Researcher: The target is a bacterial PIN domain-containing protein: MKPQVYVETSIPSFYYEVRSTPDMVARREWTREWWSNASKNYRLVTSLAVLDELNRGSFPRKTEAVEMLSGLLFVPIEPTIAEIVEVYIQQHLMPKDPVGDALHLALASYHKCDFLLTWNCRHLANANKFGHIRRVNVMLGLYVPTLVTPLELIGAPDDEG

The starting nanobody, numbered sequentially along its chain, is: QVQLQESGGGLVQPGGSLRLSCAASGFSLSYYFMSWVRQAPEKGLEWVSTISFSGGLTYYKDSVKGRFTVSRDNAKNTLYLQMNSLKPEDAAQYYCARVYDVVLPYSVDGLDLRGQGTQVTVSS

Modelled complex:
């Protein structure tokens, strides 16, 4: 069974990134490289929370970023998700925005995604926070997704052929 | 205690406009997709419109598309429905409702809370 990857907002955003600074170009190219074979290796999921976030934004190529996600499986946002988000905020694990990073972590955790794929290294793919994320998720009886950037998933899962 | 309260209904002539409001208390509206649903006499509950957490996504029943506009003000914990070009077939008790299951929010089946409703009457 393919690993399940929750694709949050920064992924389609960086796929269509237009800024030309070296770090923006690198993230765009790594995102595109990962995406090119993603459906062969992973089961890709997202949520209406991601579409909501993208549509709120005002940036070049927004329509393409939104359309990119149309073929993915959309996980439901159940009432329990709101309770999980509240705990994440109360524990100072995530920023106070109930429809941002905390929501994405809650969705990936509740739906038992193997990976949460993101470029948000301040609040999500932040190794300094992994212990705290694990502790809170264990306390809540939730799965603990591996939080990674596309760069960390470009390599093949097995080297044996 | 968790409540939704609708207001703004009334009597209007065909082609007229009304603005419905829905005030939430006891919970933050910002955590939820919200829907408007309606019920005409001797009819079942009918989905009208849904709006995402922040308003980035809006959905409308085909028969109201272009005439109705759903919006929200999370800072005021309030949901709105602007109804223009009203028709006799729009006459109904209108309810706002909290959506609990958000994969395809075009249905009355995914709702866990609704208010008492507000009556919209369209007659000449």
């Amino acid at each position: 069974m393919k690993p399940q990857v929750y694709v949050e907002t920064s992924i389609p955003s960086f796929y269509y990134e237009v800024r030309s600074t070296p770090d923006m170009v690198a993230r765009r190219e790594w995102t595109r490289e990962w995406w090119s074979n993603a459906s062969k290796n992973y089961r890709l999921v997202t949520s209406l929370a991601v579409l909501d976030e993208l549509n709120r934004g005002s940036f070049p190529r927004k329509t393409e970023a939104v359309e990119m996600l149309s073929g993915l499986l959309f996980v439901p946002i159940e009432p329990t998700i709101a309770e999980i988000v509240e705990v994440y905020i109360q524990q100072h694990l995530m920023p106070k925005d109930p429809v941002g990073d905390a929501l994405h972590l809650a969705l990936a955790s509740y739906h038992k995604c193997d990976f949460l794929l993101t470029w948000n290294c301040r609040h999500l793919a932040n190794a300094n926070k992994f212990g705290h994320i694990r502790r809170v998720n264990v306390m809540l009886g939730l799965y603990v997704p591996t939080l990674v950037t596309p760069l960390e998933l470009i390599g093949a899962p097995d080297d044996e052929g | 205690q968790v409540q939704l309260q609708e207001s703004g209904g009334g009597l209007v002539q065909p082609g007229g406009s009304l603005r419905l409001s829905c005030a939430a208390s006891g919970f933050s509206l910002s955590y939820y997709f919200m829907s408007w649903v309606r019920q005409a006499p001797e009819k079942g509950l009918e989905w009208v419109s849904t709006i995402s957490f922040s308003g980035g996504l809006t959905y409308y029943k085909d028969s109201v598309k272009g005439r109705f506009t759903v919006s929200r003000d999370n800072a005021k914990n309030t949901l709105y429905l602007q109804m223009n070009s009203l028709k006799p077939e729009d006459a109904a008790q209108y309810y706002c409702a909290r959506v609990y299951d958000v994969v395809l929010p075009y249905s009355v089946d995914g709702l866990d809370l609704r208010g008492q409703g507000t009556q919209v009457t369209v007659s000449s």

Modeller: All the structures and binding effects discussed here are computed predictions rather than measurements.

Researcher: What does the swap V102D do in the binder's CDR3 loop?

Modeller: It makes a far poorer predicted binder. Val102 rests against the target's Leu48 and Ile77, whereas the aspartate mutant has no reliable placement on the target. Burying a negative charge against two hydrophobic side chains is probably too costly. The starting design remains the current lead.

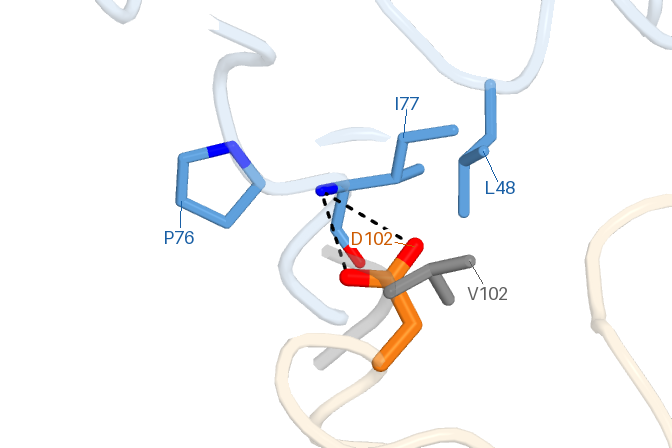
V102D beside target Leu48, Pro76 and Ile77, with the old side chain gray, the new one orange and the target's residues blue. Here and below, any dashes link polar atoms that lie close in one sampled model; the description keeps to bonds found in a majority of the models.

Researcher: What about Y100W, in the same loop?

Modeller: Predicted binding is essentially unchanged. Tyr100 lies against the target's Pro79, and tryptophan does the same. The larger ring system finds no additional partner, which may be why it adds nothing, and the swap is not kept.

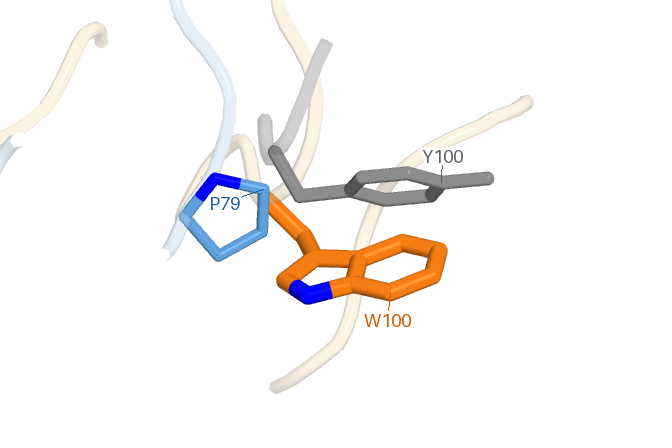
Y100W next to the target's Pro79.

Researcher: And the same exchange in CDR1, Y31W?

Modeller: It comes out about level in the prediction. Tyr31 touches the target's Ala82 and Pro98 and hydrogen-bonds to Glu86. Tryptophan keeps the first two and reaches Val85, but gives up the hydrogen bond, while binder Leu57 loses touch with target Leu48. The gains and losses may cancel. The current lead stands.

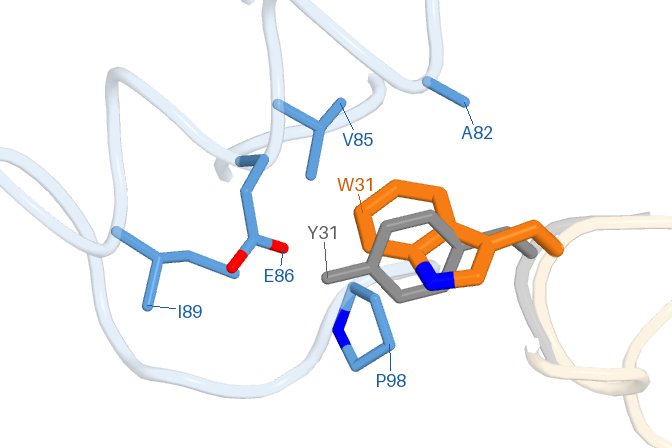
Y31W among target Ala82, Val85, Glu86, Ile89 and Pro98.

Researcher: How does Y31L fare?

Modeller: This mutant is predicted to bind much more tightly, and it becomes the current lead. Leucine sits against Ala82, Val85 and Glu86 on a target helix, without tyrosine's hydrogen bond or its Pro98 contact. Elsewhere, binder Phe53 leaves target Val99, Val102 leaves Leu48, and Ser54 loses a hydrogen bond to Arg56. Tryptophan also reaches Val85, so that contact alone is no explanation. A compact aliphatic side chain may simply fit this helix better than a broad ring.

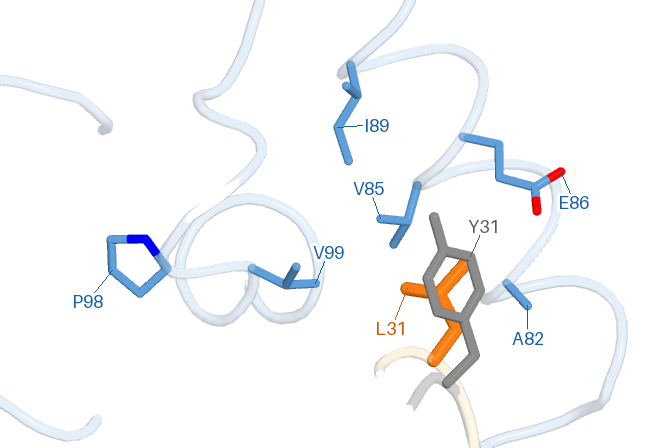
Y31L with target Ala82, Val85, Glu86, Pro98 and Val99.

Researcher: Moving to CDR2, what happens with F53L?

Modeller: Predicted binding is reduced, so Phe53 stays. Its ring spans a hydrophobic patch formed by the target's Ala49, Ile77 and Leu103, of which leucine reaches only Ala49. Binder Leu31 and Val102 pick up target Pro98 and Leu48 respectively, but that apparently cannot make up for a patch left partly uncovered.

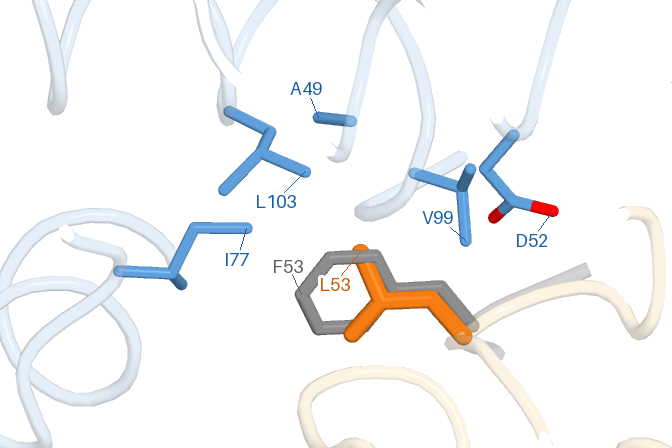
F53L with target Ala49, Asp52, Ile77, Val99 and Leu103.

Researcher: What does S54R do, one residue along?

Modeller: Affinity is expected to stay about the same. Ser54 hydrogen-bonds to the target's Asp52 through both backbone and side chain, and leans on Arg56. Arginine keeps the backbone bond and adds another to Arg56, along with a salt bridge to target Asp97 and a hydrogen bond to the backbone of Val99. Meanwhile, binder Leu31 trades target Val85 and Glu86 for Pro98, and binder Tyr32 comes away from Ala82. The new polar contacts may only offset those losses, and serine is retained.

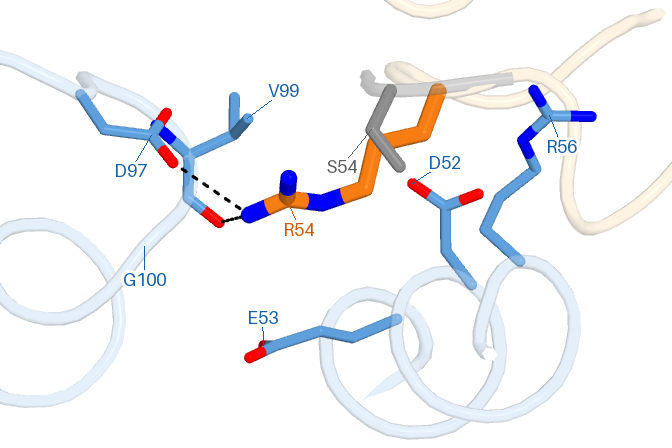
S54R with target Asp52, Glu53, Arg56, Asp97 and Val99.

Researcher: And arginine at the next position, G55R?

Modeller: That mutant comes out far behind in the prediction and is dropped. Gly55 only grazes the target's Asp52, yet with arginine no convincing complex emerges. So slight a contact explains little. The loop may need glycine's backbone flexibility, or lack room for a long side chain.

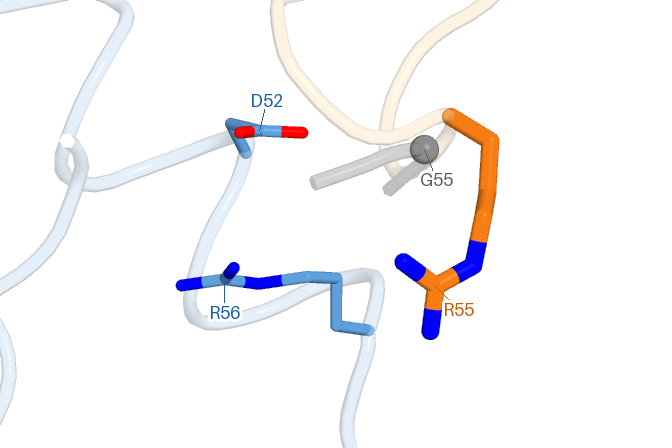
G55R near target Asp52 and Arg56.

Researcher: How about L57V, also in CDR2?

Modeller: It is expected to reduce affinity sharply. Leu57 lies against the target's Leu51 and Asp52, and the valine mutant has no dependable binding orientation. Valine is hydrophobic too, but it is shorter and branches closer to the backbone, so it may fall short of the helix. The current lead keeps leucine.

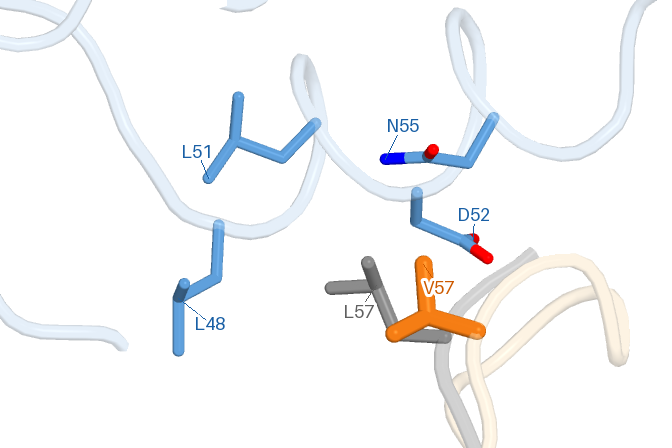
L57V laid onto the earlier design's pose, with target Leu48, Leu51, Asp52 and Asn55.

Researcher: Back in CDR3, what comes of Y100A?

Modeller: Predicted binding is improved, and this becomes the current lead, carrying Y31L as well. Alanine touches the target's Pro79 just as tyrosine does, so the contacts don't account for the gain. With tryptophan level and alanine ahead, a ring seems unnecessary here, and removing it may let the loop settle more easily.

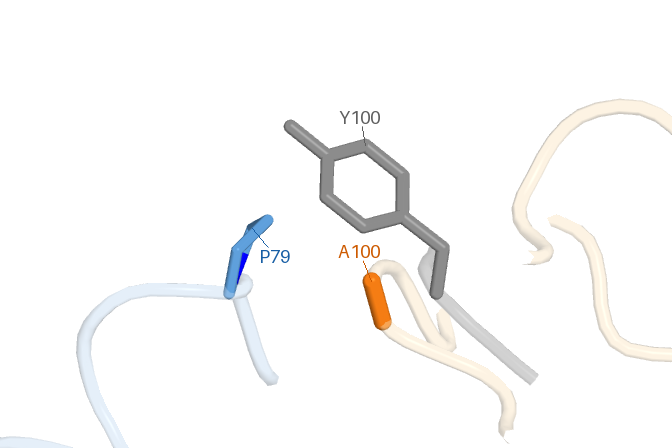
Y100A beside the target's Pro79.

Researcher: What is the effect of F53V in CDR2?

Modeller: The mutant is predicted to bind far more weakly and is set aside. Where Phe53 covers the target's Ala49, Ile77 and Leu103, valine leaves the binder without a well-defined position. Being smaller than leucine, it presumably fills even less of that patch.

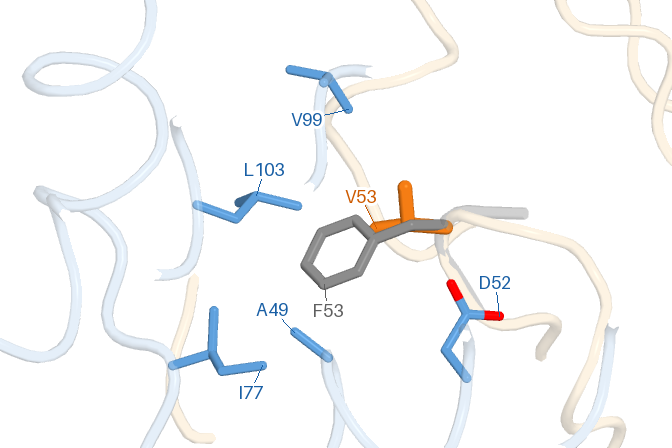
F53V laid onto the earlier design's pose, with target Ala49, Ile77, Val99 and Leu103.

Researcher: And G56N, further along that loop?

Modeller: Predicted binding is greatly reduced, so glycine stays. The backbone of Gly56 hydrogen-bonds to the target's Asp52, while the asparagine mutant's placement is too uncertain to assign contacts. A side chain here could crowd the loop's close approach to the helix.

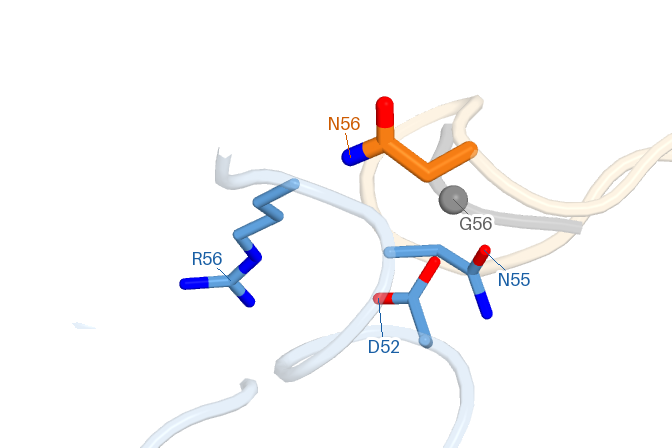
G56N with target Asp52, Asn55 and Arg56.

Researcher: What does F53G give?

Modeller: A much poorer predicted binder, which is not kept. Glycine removes the whole side chain that meets the target's Ala49, Ile77 and Leu103, and no trustworthy complex results. It probably leaves the hydrophobic patch bare, and may also loosen a loop already rich in glycine.

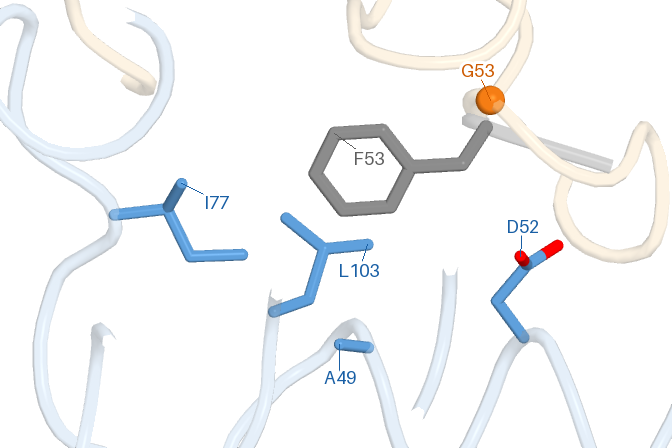
F53G laid onto the earlier design's pose, with target Ala49, Asp52, Ile77 and Leu103.

Researcher: How does G56S compare with the current lead?

Modeller: It comes out behind in the prediction. In place of glycine's backbone bond to the target's Asp52, serine hydrogen-bonds to that residue's backbone and side chain and touches Asn55. Binder Phe53 gains contacts too, but in CDR1, Leu31 exchanges target Val85 and Glu86 for Pro98, and Tyr32 loses Ala82. Taken with asparagine, this suggests that even a small side chain disturbs how the binder sits. Gly56 is retained.

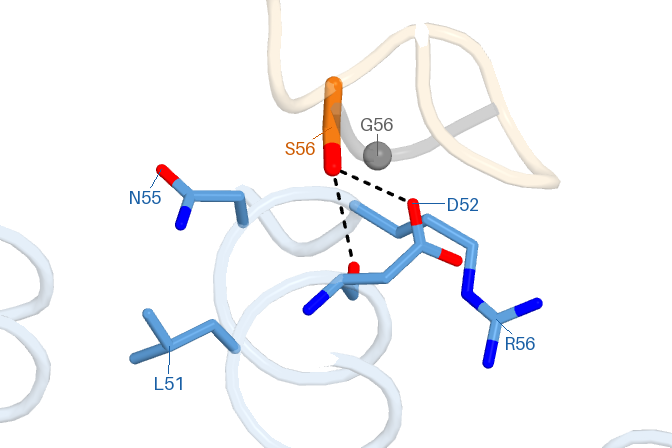
G56S with target Leu51, Asp52, Asn55 and Arg56.

Researcher: What about Y32L in CDR1?

Modeller: That swap is expected to reduce affinity substantially, so it is left out. Tyr32 rests on the target's Ala82, whereas leucine makes no consistent contact. Binder Leu31 picks up Ala82 but loses Glu86, Leu57 shifts from target Leu48 to Asn55, and Gly55 loses its backbone bond to Asp52. The tyrosine may therefore help position both CDR1 and CDR2.

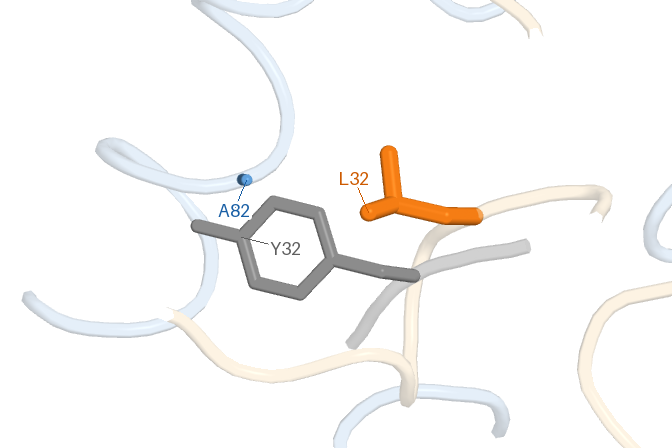
Y32L next to the target's Ala82.

Researcher: And Y106V in CDR3?

Modeller: It is a better predicted binder, and the swap joins Y31L and Y100A in the current lead. Neither tyrosine nor valine has a lasting contact with the target, but nearby binder Leu104 now meets target Leu48. The benefit is plausibly indirect, through a change in how CDR3 lies.

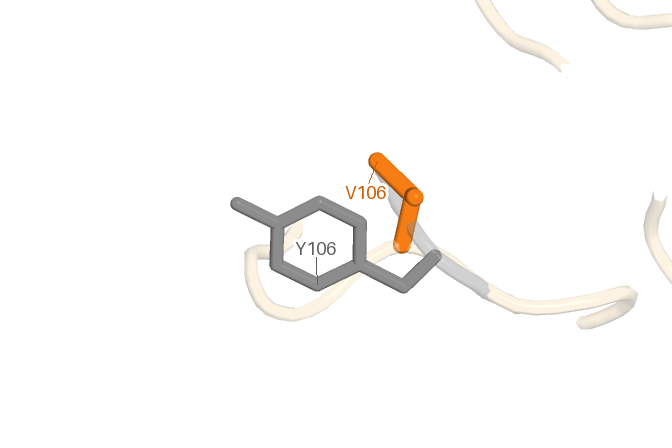
Y106V, with no target residue close enough to be drawn.

Researcher: What happens with S52Y in CDR2?

Modeller: It falls far behind in the prediction. The binder's Ser52 nestles against the target's Asp52 and hydrogen-bonds to it, while the tyrosine mutant cannot be placed with confidence. Tyrosine also has a hydroxyl, but on the end of a bulky ring that probably cannot fit the same space. Serine stays.

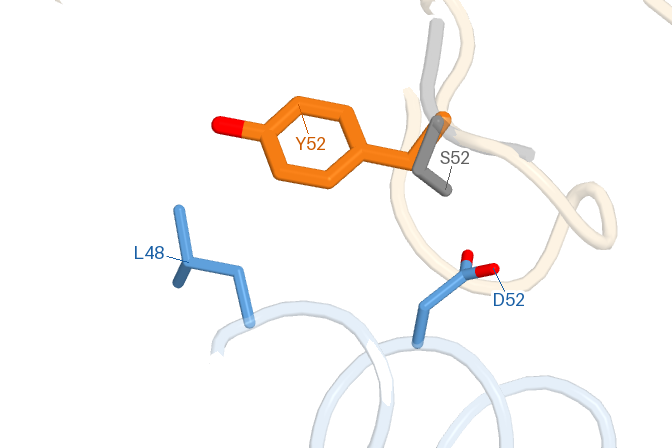
S52Y with target Leu48 and Asp52.

Researcher: How does the neighbouring swap F53R turn out?

Modeller: This mutant is predicted to bind much more weakly and is not adopted. The binder takes a different orientation. Instead of covering the target's Ala49, Ile77 and Leu103 as phenylalanine does, Arg53 forms a salt bridge with target Glu86 and a backbone hydrogen bond to Glu83. Its charge likely suits the hydrophobic patch poorly, and the new polar contacts do not seem to compensate.

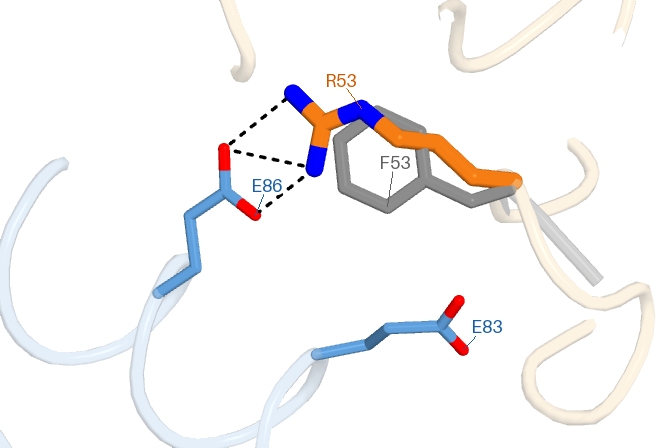
F53R with the old binder laid onto the new pose, beside target Glu83 and Glu86.

Researcher: What about L104M in CDR3?

Modeller: Predicted binding is strongly reduced, so leucine remains. Leu104 touches the target's Leu48, while methionine finds no stable partner. Binder Asp101 also loses target Pro79 and Ser54 loses its backbone bond to Arg56, with further shifts around binder Leu31 and Phe53. Methionine is similar in size but unbranched and more flexible, and may hold CDR3 in place less well.

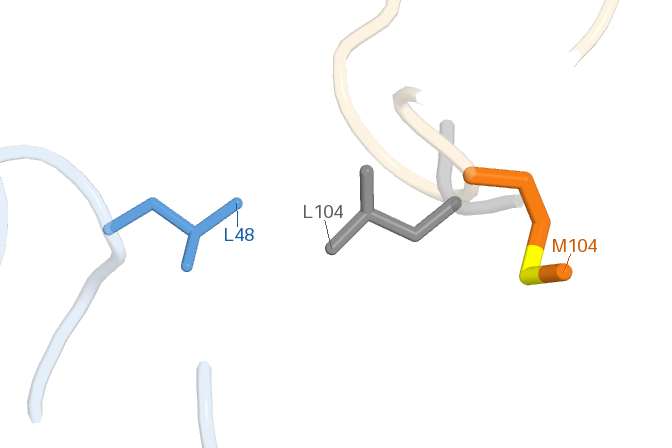
L104M beside the target's Leu48.

Researcher: Which design is best overall?

Modeller: The one carrying Y31L, Y100A and Y106V. It is a far better predicted binder than the start, and its interface is modelled with confidence. Its sequence is: QVQLQESGGGLVQPGGSLRLSCAASGFSLSLYFMSWVRQAPEKGLEWVSTISFSGGLTYYKDSVKGRFTVSRDNAKNTLYLQMNSLKPEDAAQYYCARVADVVLPVSVDGLDLRGQGTQVTVSS

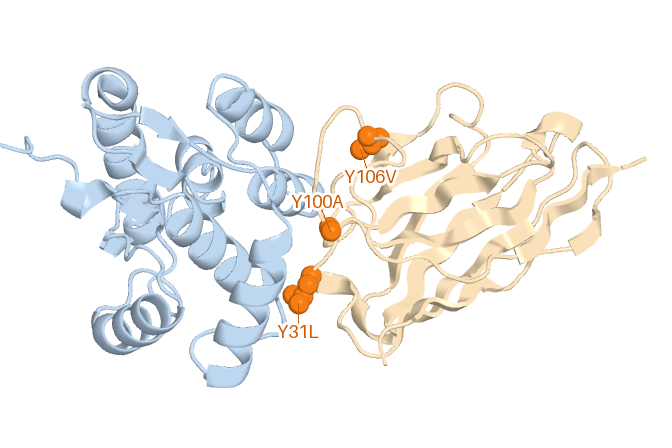
The whole final complex, with the target pale blue, the binder pale orange and the side chains that differ from the start as orange spheres.

Researcher: So what does this target want from a binder?

Modeller: The predictions favor a CDR2 that combines close hydrogen bonding with hydrophobic cover. Small Ser52 and Ser54, with the backbones of Gly55 and Gly56, surround the target's Asp52. Phe53 lays an aromatic ring across target Ala49, Ile77 and Leu103, and Leu57 has the reach for Leu48 and Leu51.

In CDR1, they favor leucine over an aromatic at position 31, against target Val85, Glu86 and Val99, with Tyr32 kept on Ala82. In CDR3, a small Ala100 joins Asp101 at target Pro79, hydrophobic Val102 meets Ile77 through packing and a backbone hydrogen bond, and Leu104 shares Leu48 with CDR1's Phe33. Valine is preferred to tyrosine at position 106, outside the contact surface.

They argue against a charge at binder position 53 or 102, a smaller residue at 53 or 57, bulk at 52 or 55, and a side chain at 56. Even mild-looking replacements for Tyr32 and Leu104 carry a large predicted cost, and extra polar contacts bring no predicted gain in the mutants where CDR1 loosens its hold on the target helix.